Mutational analysis of an antibody Fv against a bacterial response regulator

The Fv covers a largely helical surface near the C-terminus of the target, a bacterial response regulator transcription factor, where arginines lie among threonines and aliphatic side chains. All structures and binding outcomes described here are computational predictions, not experimental measurements.

Target sequence: MGITQYAGEHALTERETDVLRQIADGRSNKQIARFLDLAEETVKTHVKNILAKLRADDRTHAVTIAVRRGIIEL

Starting design: VH: QVQLVQSGAEVKKPGSSVKVSCKASGGSFRKSTFSWVRQAPGQGLEWMGGIFPILGLINYAQKFQGRVTITADESTSTAYMELSSLRSEDTAVYYCARWELQYYSGSRYYDGGLGIWGQGTTVTVSS VL: QSALTQPASVSASPGQSITISCTGTSSDVRYFYYVSWYQQHPGKAPKLLIFDASRRPSGVSHRFSGSKSGNTASLTISGLQAEDEADYYCSSEQKYLAIVFGTGTKVTVL

The two are predicted to dock like this:
Amino acid sequence: MGITQYAGEHALTERETDVLRQIADGRSNKQIARFLDLAEETVKTHVKNILAKLRADDRTHAVTIAVRRGIIEL
Amino acid sequence: QVQLVQSGAEVKKPGSSVKVSCKASGGSFRKSTFSWVRQAPGQGLEWMGGIFPILGLINYAQKFQGRVTITADESTSTAYMELSSLRSEDTAVYYCARWELQYYSGSRYYDGGLGIWGQGTTVTVSS
Amino acid sequence: QSALTQPASVSASPGQSITISCTGTSSDVRYFYYVSWYQQHPGKAPKLLIFDASRRPSGVSHRFSGSKSGNTASLTISGLQAEDEADYYCSSEQKYLAIVFGTGTKVTVL
């Protein structure tokens, strides 16, 4: 916790981090929804928020940023 | 502490290839990202490509696509950049640089930049 | 991706402040949240001065500050000293490790 754009107010939520880990495993939004017991629209909202918080262009870019910054670990 | 030591200067003929090494000491090599940046005499900095070993990610600037090959040897903590089909315009200093996560006010994670640079390798291409 | 635009040169007397602009050709402002600045003295490798538009690495003087508005980032050097005479480059991180550098600005201390 406690990172540049994550010093409190812009940090990924625990749920957003869970979703991002699933993205890193190559799962689609539908697969993530099933795995985390969420509606697919809820997963889409989490992905949108992840991209905004990480200032990422797409979900693959978000994974690259998150791994480099230590937000998720492979 | 992290240092990047590059191979020595080279003089090459047009049409040949050059391979520059960049040995990293300190830190975790495979969890680091490395960029190759060149600078022609009197000119600015130009990104050529980069590598992120833990993700198996390699990317090249479009200008160099097809002529540049970037590799990493984790066992020796050494990154390599090979540029083929050399032309006089490729005369430059070639730098390797490591992206460094920066901390602010004691916080654990921040964004970063190319914080560690090698000393540069001068490559001269002449007939 | 085209190089980021910087003025070719800026000069001022010791003790004055200068500001160097860096303007992207893309309207996507996300690139300017990842802007960095580098200082390069002749014959030396570049040195990271500013990351994420406004943050200073440990050991970099508080005389260097960065800011960003829209499609333009700025580096300000306050209390200009002779040692600040160098070339300055901005950069913007793109996806998949790619970096676009600015055209460079030569700072002369009069």

Binder residues carry the prefix H: (heavy chain) or L: (light chain), and target residues have no prefix. Numbering is sequential along each chain and follows no antibody scheme. In the starting model, H:Thr33, H:Phe52, H:Trp99 and L:Glu93 surround Arg68, while H:Leu101, H:Tyr109, H:Asp111 and L:Tyr34 meet Arg69. Each mutant is made from and compared with the parent, the best design at that point.

(1) The complex between the target and H:W99Y is predicted to be about as tight as that of the parent. Tyrosine, like the original CDR-H3 tryptophan, rests against Arg68, suggesting that a smaller aromatic ring can serve this arginine. Nearby, Arg69 loses its contact with H:Leu101 and its salt bridge to H:Asp111, but gains a salt bridge to L:Asp52. The parent is retained.

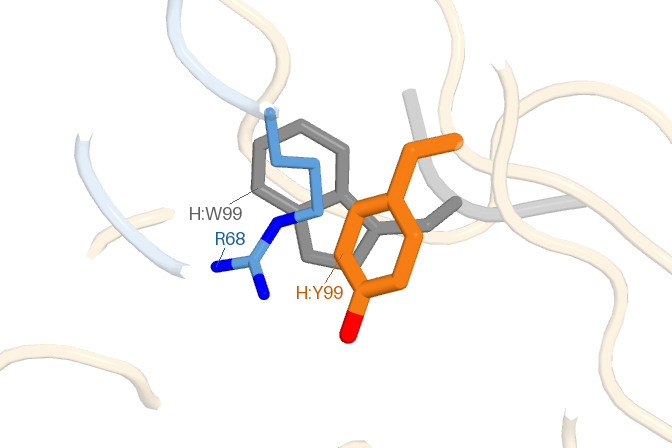
H:W99Y beside Arg68, with the old side chain in gray, the new one in orange and the target residue in blue. These views use one predicted model apiece and draw its polar contacts as dashes; the discussion ignores those that don't recur across predictions.

(2) The H:F52V/L:Y33G mutant is expected to bind the target worse. In the parent, H:Phe52 of CDR-H2 lies across Thr64, Val67 and Arg68, and L:Tyr33 of CDR-L1 leans on the target's Arg55. The mutant cannot be placed reliably on the target. Loss of aromatic surface is a plausible cause, but the two mutations cannot be separated here, and neither is kept.

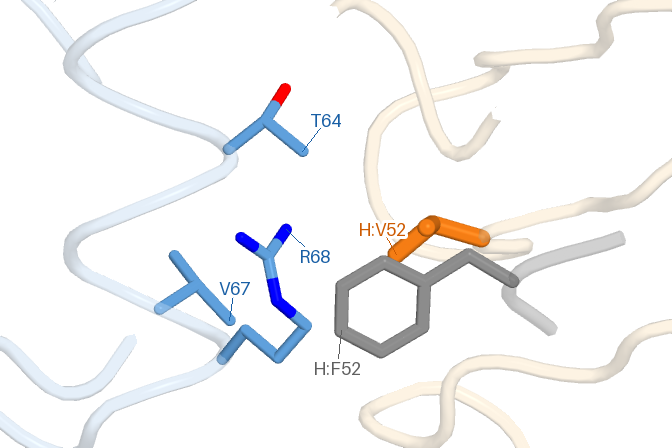
H:F52V with target residues Thr64, Val67 and Arg68.

(3) The affinity of H:W99K is estimated to be lower than that of the parent. The mutation replaces the indole against Arg68 with a flexible, positively charged chain, and no dependable binding mode emerges. Repulsion from the arginine and loss of the flat ring may both contribute. Tryptophan stays.

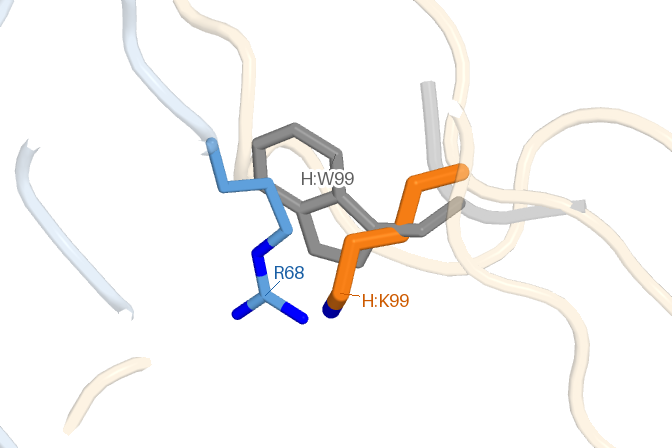
H:W99K laid onto the parent's pose, with target Arg68.

(4) L:D52L is predicted to hold the target about as tightly as the parent does. The CDR-L2 aspartate has no consistent partner, whereas leucine reaches Ile3 as the Fv shifts. H:Lys31 picks up Leu74, and Arg68 gains a contact with H:Leu101 and a backbone hydrogen bond to H:Trp99 while losing H:Thr33. The rearrangement brings no evident net benefit and is not carried forward.

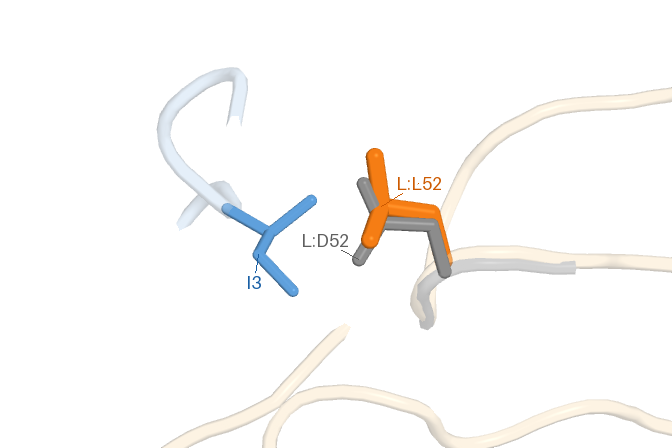
L:D52L and target Ile3, with the parent laid onto the new pose.

(5) The L:R55Y mutant is expected to bind the target better. Neither side chain at this CDR-L2 position makes a lasting contact. Elsewhere, H:Thr33 gains a hydrogen bond to Arg68, H:Leu57 meets Thr64 and H:Trp99 extends to Arg69, while H:Asp111 ceases to pack against Arg69. The benefit appears indirect, perhaps arising from less positive charge near an arginine-rich surface. This mutant becomes the parent.

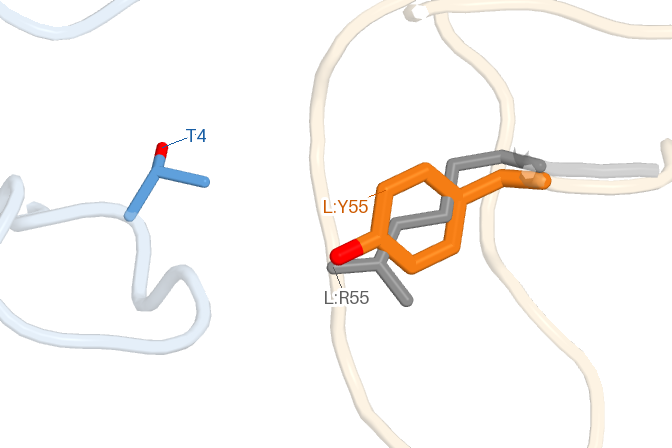
L:R55Y with target Thr4.

(6) The estimated affinity of L:K95N is close to that of the parent. The CDR-L3 lysine lies along Asp57 and His61, and asparagine keeps the His61 contact while hydrogen bonding to Asp57. A neutral polar group thus seems sufficient beside this acidic residue. The parent is unchanged.

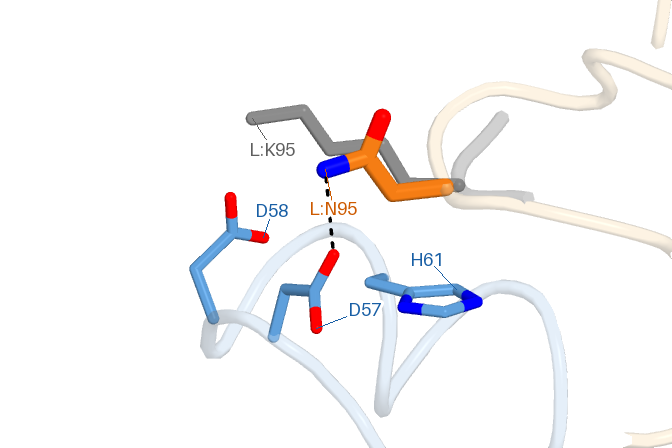
L:K95N with target residues Asp57, Asp58 and His61.

(7) The modelled complex with L:Q94G is less tight than that of the parent. Both glutamine and glycine only graze His61, yet the Fv moves. Arg68 loses its hydrogen bond to H:Thr33 and its contact with H:Phe52, and H:Leu55 leaves Thr64. New contacts from H:Trp99 and L:Leu97 to Arg68, and from H:Leu101 to Gly70, apparently do not compensate. Glycine may loosen CDR-L3, and the mutation is dropped.

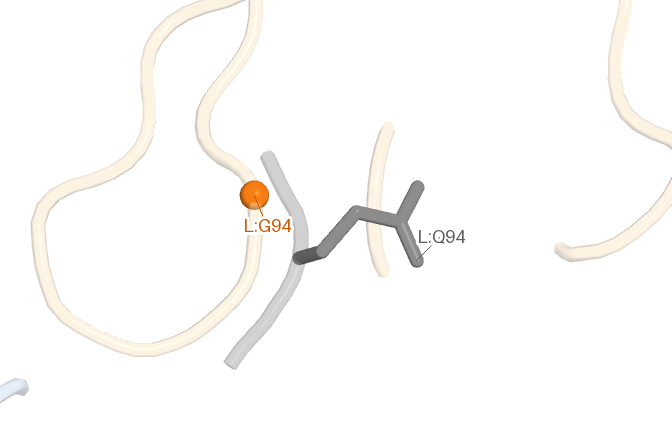
L:Q94G, with no target residue near enough to be drawn.

(8) H:L101G is predicted to bind the target worse. The CDR-H3 leucine sits against Arg69, a contact that glycine cannot maintain. The pose shifts, and although H:Asp111 returns to pack against Arg69, the contacts gained in mutant 5 disappear. The leucine probably both covers the arginine and helps position the loop, and it is retained.

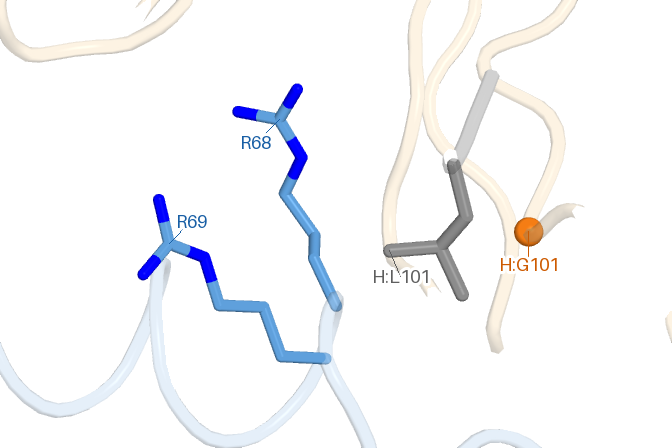
H:L101G with target residues Arg68 and Arg69.

(9) The affinity of H:F52I is estimated to be far lower than that of the parent. Phenylalanine spans Thr64, Val67 and Arg68 on the target helix, and with isoleucine the position of the Fv becomes uncertain. Hydrophobicity alone seems insufficient, as a short, branched chain cannot reproduce the broad face of the ring. This agrees with mutant 2, and phenylalanine is kept.

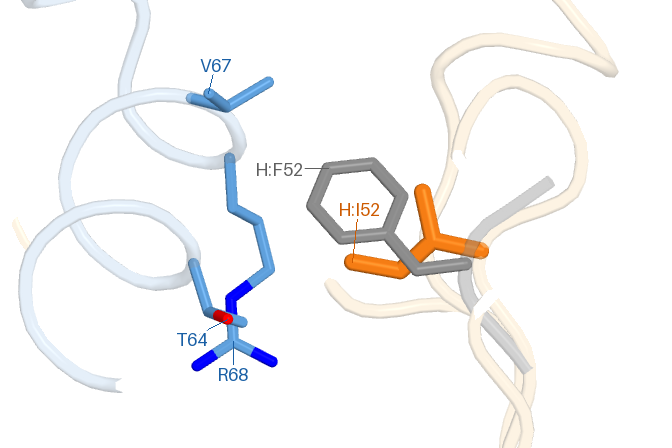
H:F52I laid onto the parent's pose, with target Thr64, Val67 and Arg68.

(10) The complex with H:L101I is predicted to be much less tight than that of the parent. Leucine contacts Arg69, whereas its isomer yields no well-defined complex. Because size and hydrophobicity are nearly unchanged, shape is the likely cause: branching next to the backbone may distort CDR-H3 or crowd its neighbours, costing more than removal of the side chain. The mutation is discarded.

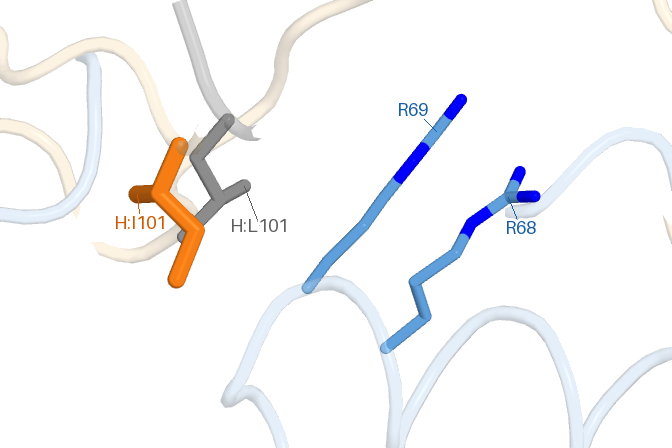
H:L101I with target residues Arg68 and Arg69.

(11) The H:Y109I mutant is expected to bind about as well as the parent. Here the CDR-H3 tyrosine only brushes Tyr6, and isoleucine makes similarly faint contact with Gln5 and Ala7. H:Leu57 also loses Thr64. The ring seems to contribute little in this parent, which remains in place.

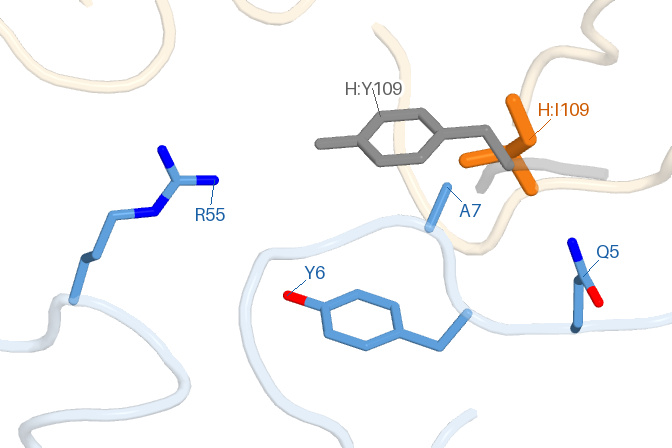
H:Y109I with target residues Gln5, Tyr6, Ala7 and Arg55.

(12) The affinity of H:W99K, now on the parent carrying L:R55Y, is estimated to be far lower. Tryptophan here touches both Arg68 and Arg69, and lysine again leaves the binding mode unresolved. The penalty is larger than in mutant 3, possibly because the ring now serves both arginines. Tryptophan is again retained.

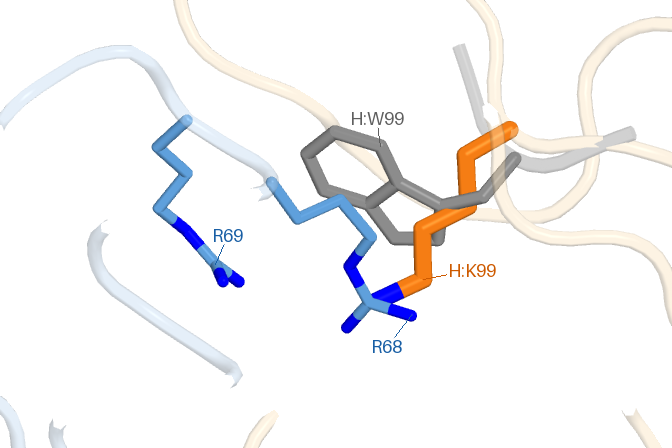
H:W99K laid onto the parent's pose, with target Arg68 and Arg69.

(13) H:Y110L is predicted to form a complex about as tight as the parent's. The CDR-H3 tyrosine lies against Thr4, Gln5 and Tyr6, while leucine merely skims Thr4, Tyr6 and Arg69. Packing against the target's N-terminal segment therefore appears to be worth little. The mutation is not adopted.

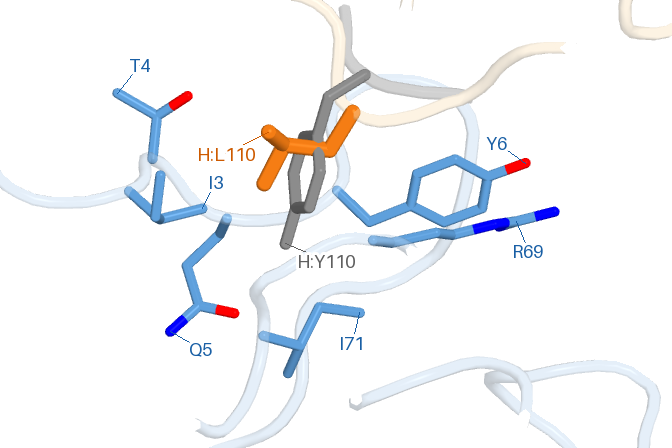
H:Y110L with target residues Ile3 to Tyr6, Arg69 and Ile71.

(14) The H:L55Y/H:Y110L mutant is expected to bind far worse. In the parent, H:Leu55 of CDR-H2 touches Thr64 and Leu74, and H:Tyr110 covers the N-terminal segment. The mutant has no trustworthy placement. Since H:Y110L alone is tolerated, H:L55Y is the likely cause, perhaps because tyrosine is too long or too polar for this site. Neither mutation is kept.

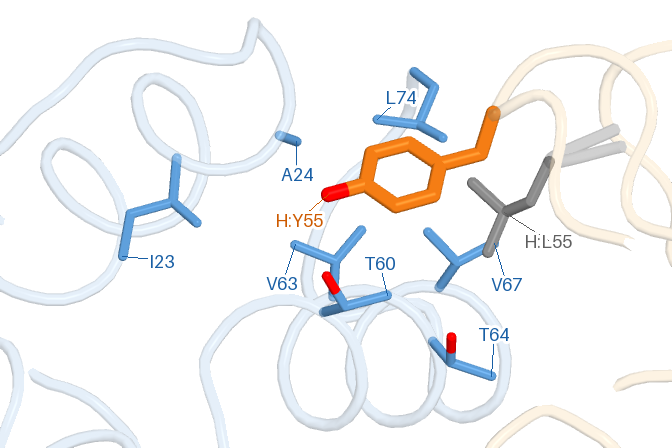
H:L55Y among target residues including Val63, Thr64, Val67 and Leu74.

(15) The affinity of L:Y96S is estimated to be higher than that of the parent. This CDR-L3 position stays against Thr60 and His61 but exchanges a hydrogen bond to Asp58 for one to Thr64. H:Leu57 gains Thr60, H:Asp111 packs against Arg69 and L:Tyr34 reaches Ile65, whereas H:Thr33 releases Arg68 and H:Leu55 leaves Thr64. The shorter side chain may let the loop settle against the helix while still offering a hydroxyl. This mutant becomes the parent.

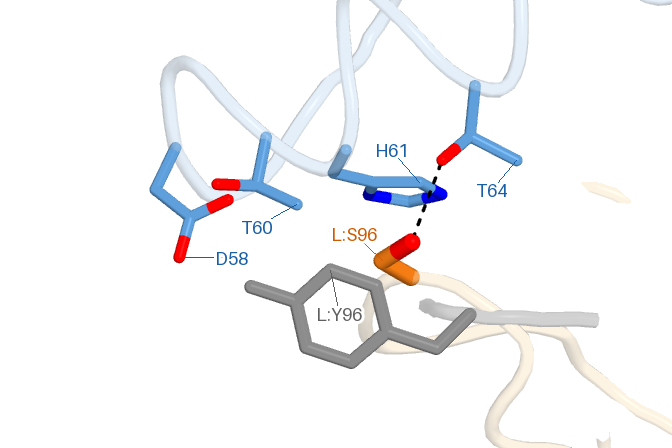
L:Y96S with target residues Asp58, Thr60, His61 and Thr64.

(16) The complex with H:Y110A/L:Y55R is predicted to be tighter than that of the parent. H:Tyr110 has only a glancing contact with Arg69 in this parent, whereas alanine hydrogen bonds to it through the backbone. The light-chain mutation restores the starting arginine, which, like the tyrosine, has no persistent partner. H:Thr33 regains Arg68, and H:Trp99 and H:Leu101 close onto Arg69. Removing the CDR-H3 ring may let the main chain approach, but neither mutation is tested alone. Both are carried forward.

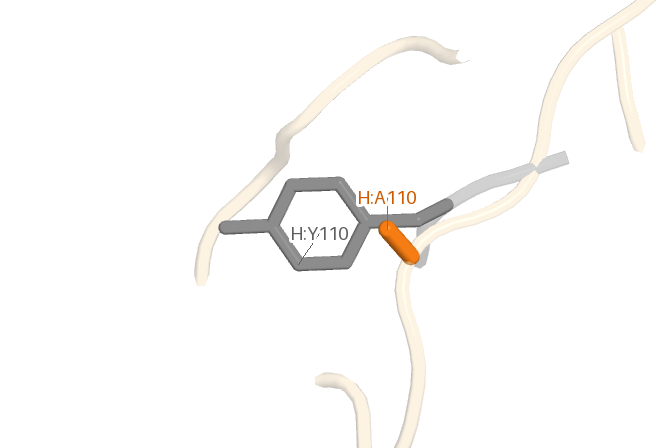
H:Y110A, with no target residue near enough to be drawn.

(17) H:W99F is expected to bind the target about equally well. Phenylalanine preserves the contact with Arg68 but gives up that with Arg69. Together with the tyrosine and lysine mutants, this suggests that an aromatic face against Arg68 matters more than ring size. The parent is retained.

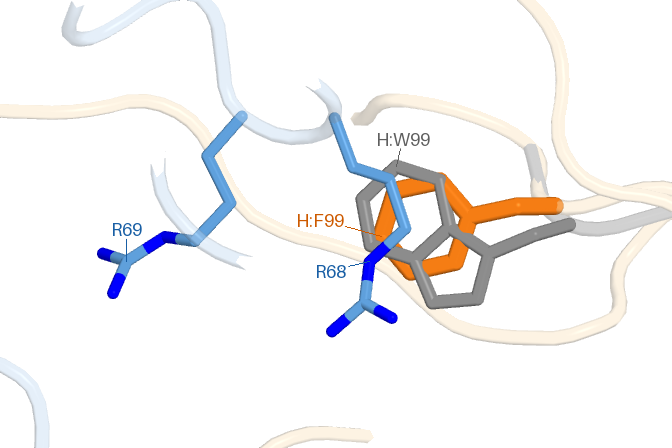
H:W99F with target residues Arg68 and Arg69.

(18) The estimated affinity of H:W99F/H:R108K is close to that of the parent. Phenylalanine again touches only Arg68, and the CDR-H3 lysine rests on Ala11 as the arginine does. L:Leu97 gains Thr64, while L:Lys95 loses its salt bridge to Asp57. Comparison with mutant 17 suggests that exchanging the basic residues has little effect. Neither mutation is adopted.

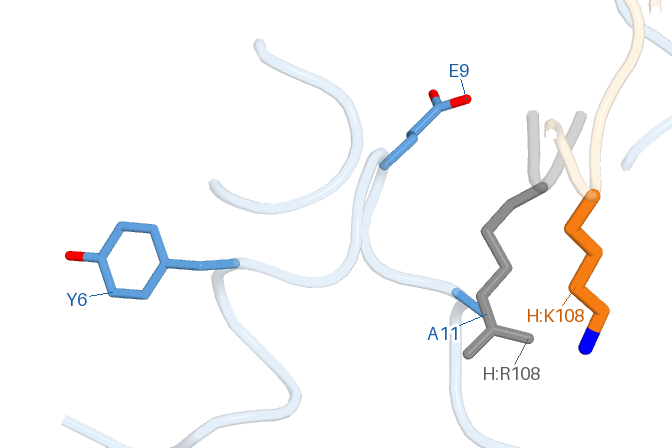
H:R108K with target residues Tyr6, Glu9 and Ala11.

The best design overall is mutant 16, which differs from the start by H:Y110A/L:Y96S, since L:R55Y is adopted and then reversed. It is predicted to bind far better than the starting design, although confidence in its modelled interface is only moderate.

Final design: VH: QVQLVQSGAEVKKPGSSVKVSCKASGGSFRKSTFSWVRQAPGQGLEWMGGIFPILGLINYAQKFQGRVTITADESTSTAYMELSSLRSEDTAVYYCARWELQYYSGSRYADGGLGIWGQGTTVTVSS VL: QSALTQPASVSASPGQSITISCTGTSSDVRYFYYVSWYQQHPGKAPKLLIFDASRRPSGVSHRFSGSKSGNTASLTISGLQAEDEADYYCSSEQKSLAIVFGTGTKVTVL

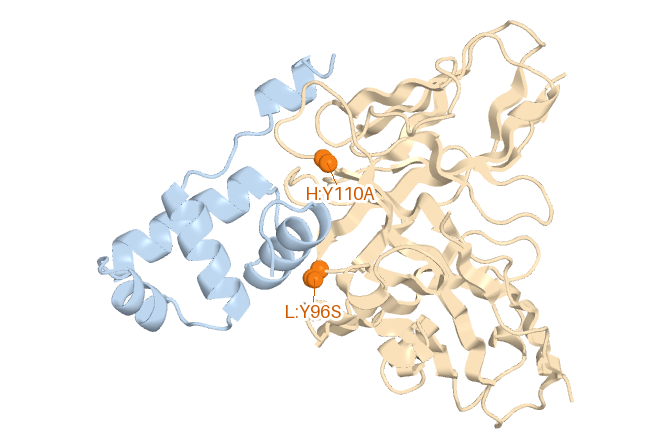
The final complex, with the target in pale blue, the binder in pale orange and side chains that differ from the start as orange spheres.

The predictions favor a binder that encloses Arg68 and Arg69 with rings, aliphatic chains and hydrogen-bond acceptors. Arg68 is best served by H:Phe52 and by an aromatic residue at H:99, where tryptophan, tyrosine and phenylalanine perform similarly. Arg69 favors leucine at H:101, and leucine also suits H:55, beside Val63 and Leu74. In the final model, L:Glu93, H:Asp111 and L:Asp52 form salt bridges with the target's Arg68, Arg69 and Arg55, respectively, and L:Tyr34 hydrogen bonds to Arg69 and the Leu54 backbone, although no mutant isolates these interactions.

Smaller residues are favored at the margins of this core: serine at L:96, which bonds to Thr64, and, with less certainty, alanine at H:110. Positions L:95, H:108 and H:109 tolerate the substitutions tried, and contact with the target's N-terminal segment appears dispensable. The predictions disfavor lysine at H:99, β-branched residues at H:52 or H:101, tyrosine at H:55, and glycine at H:101 or L:94.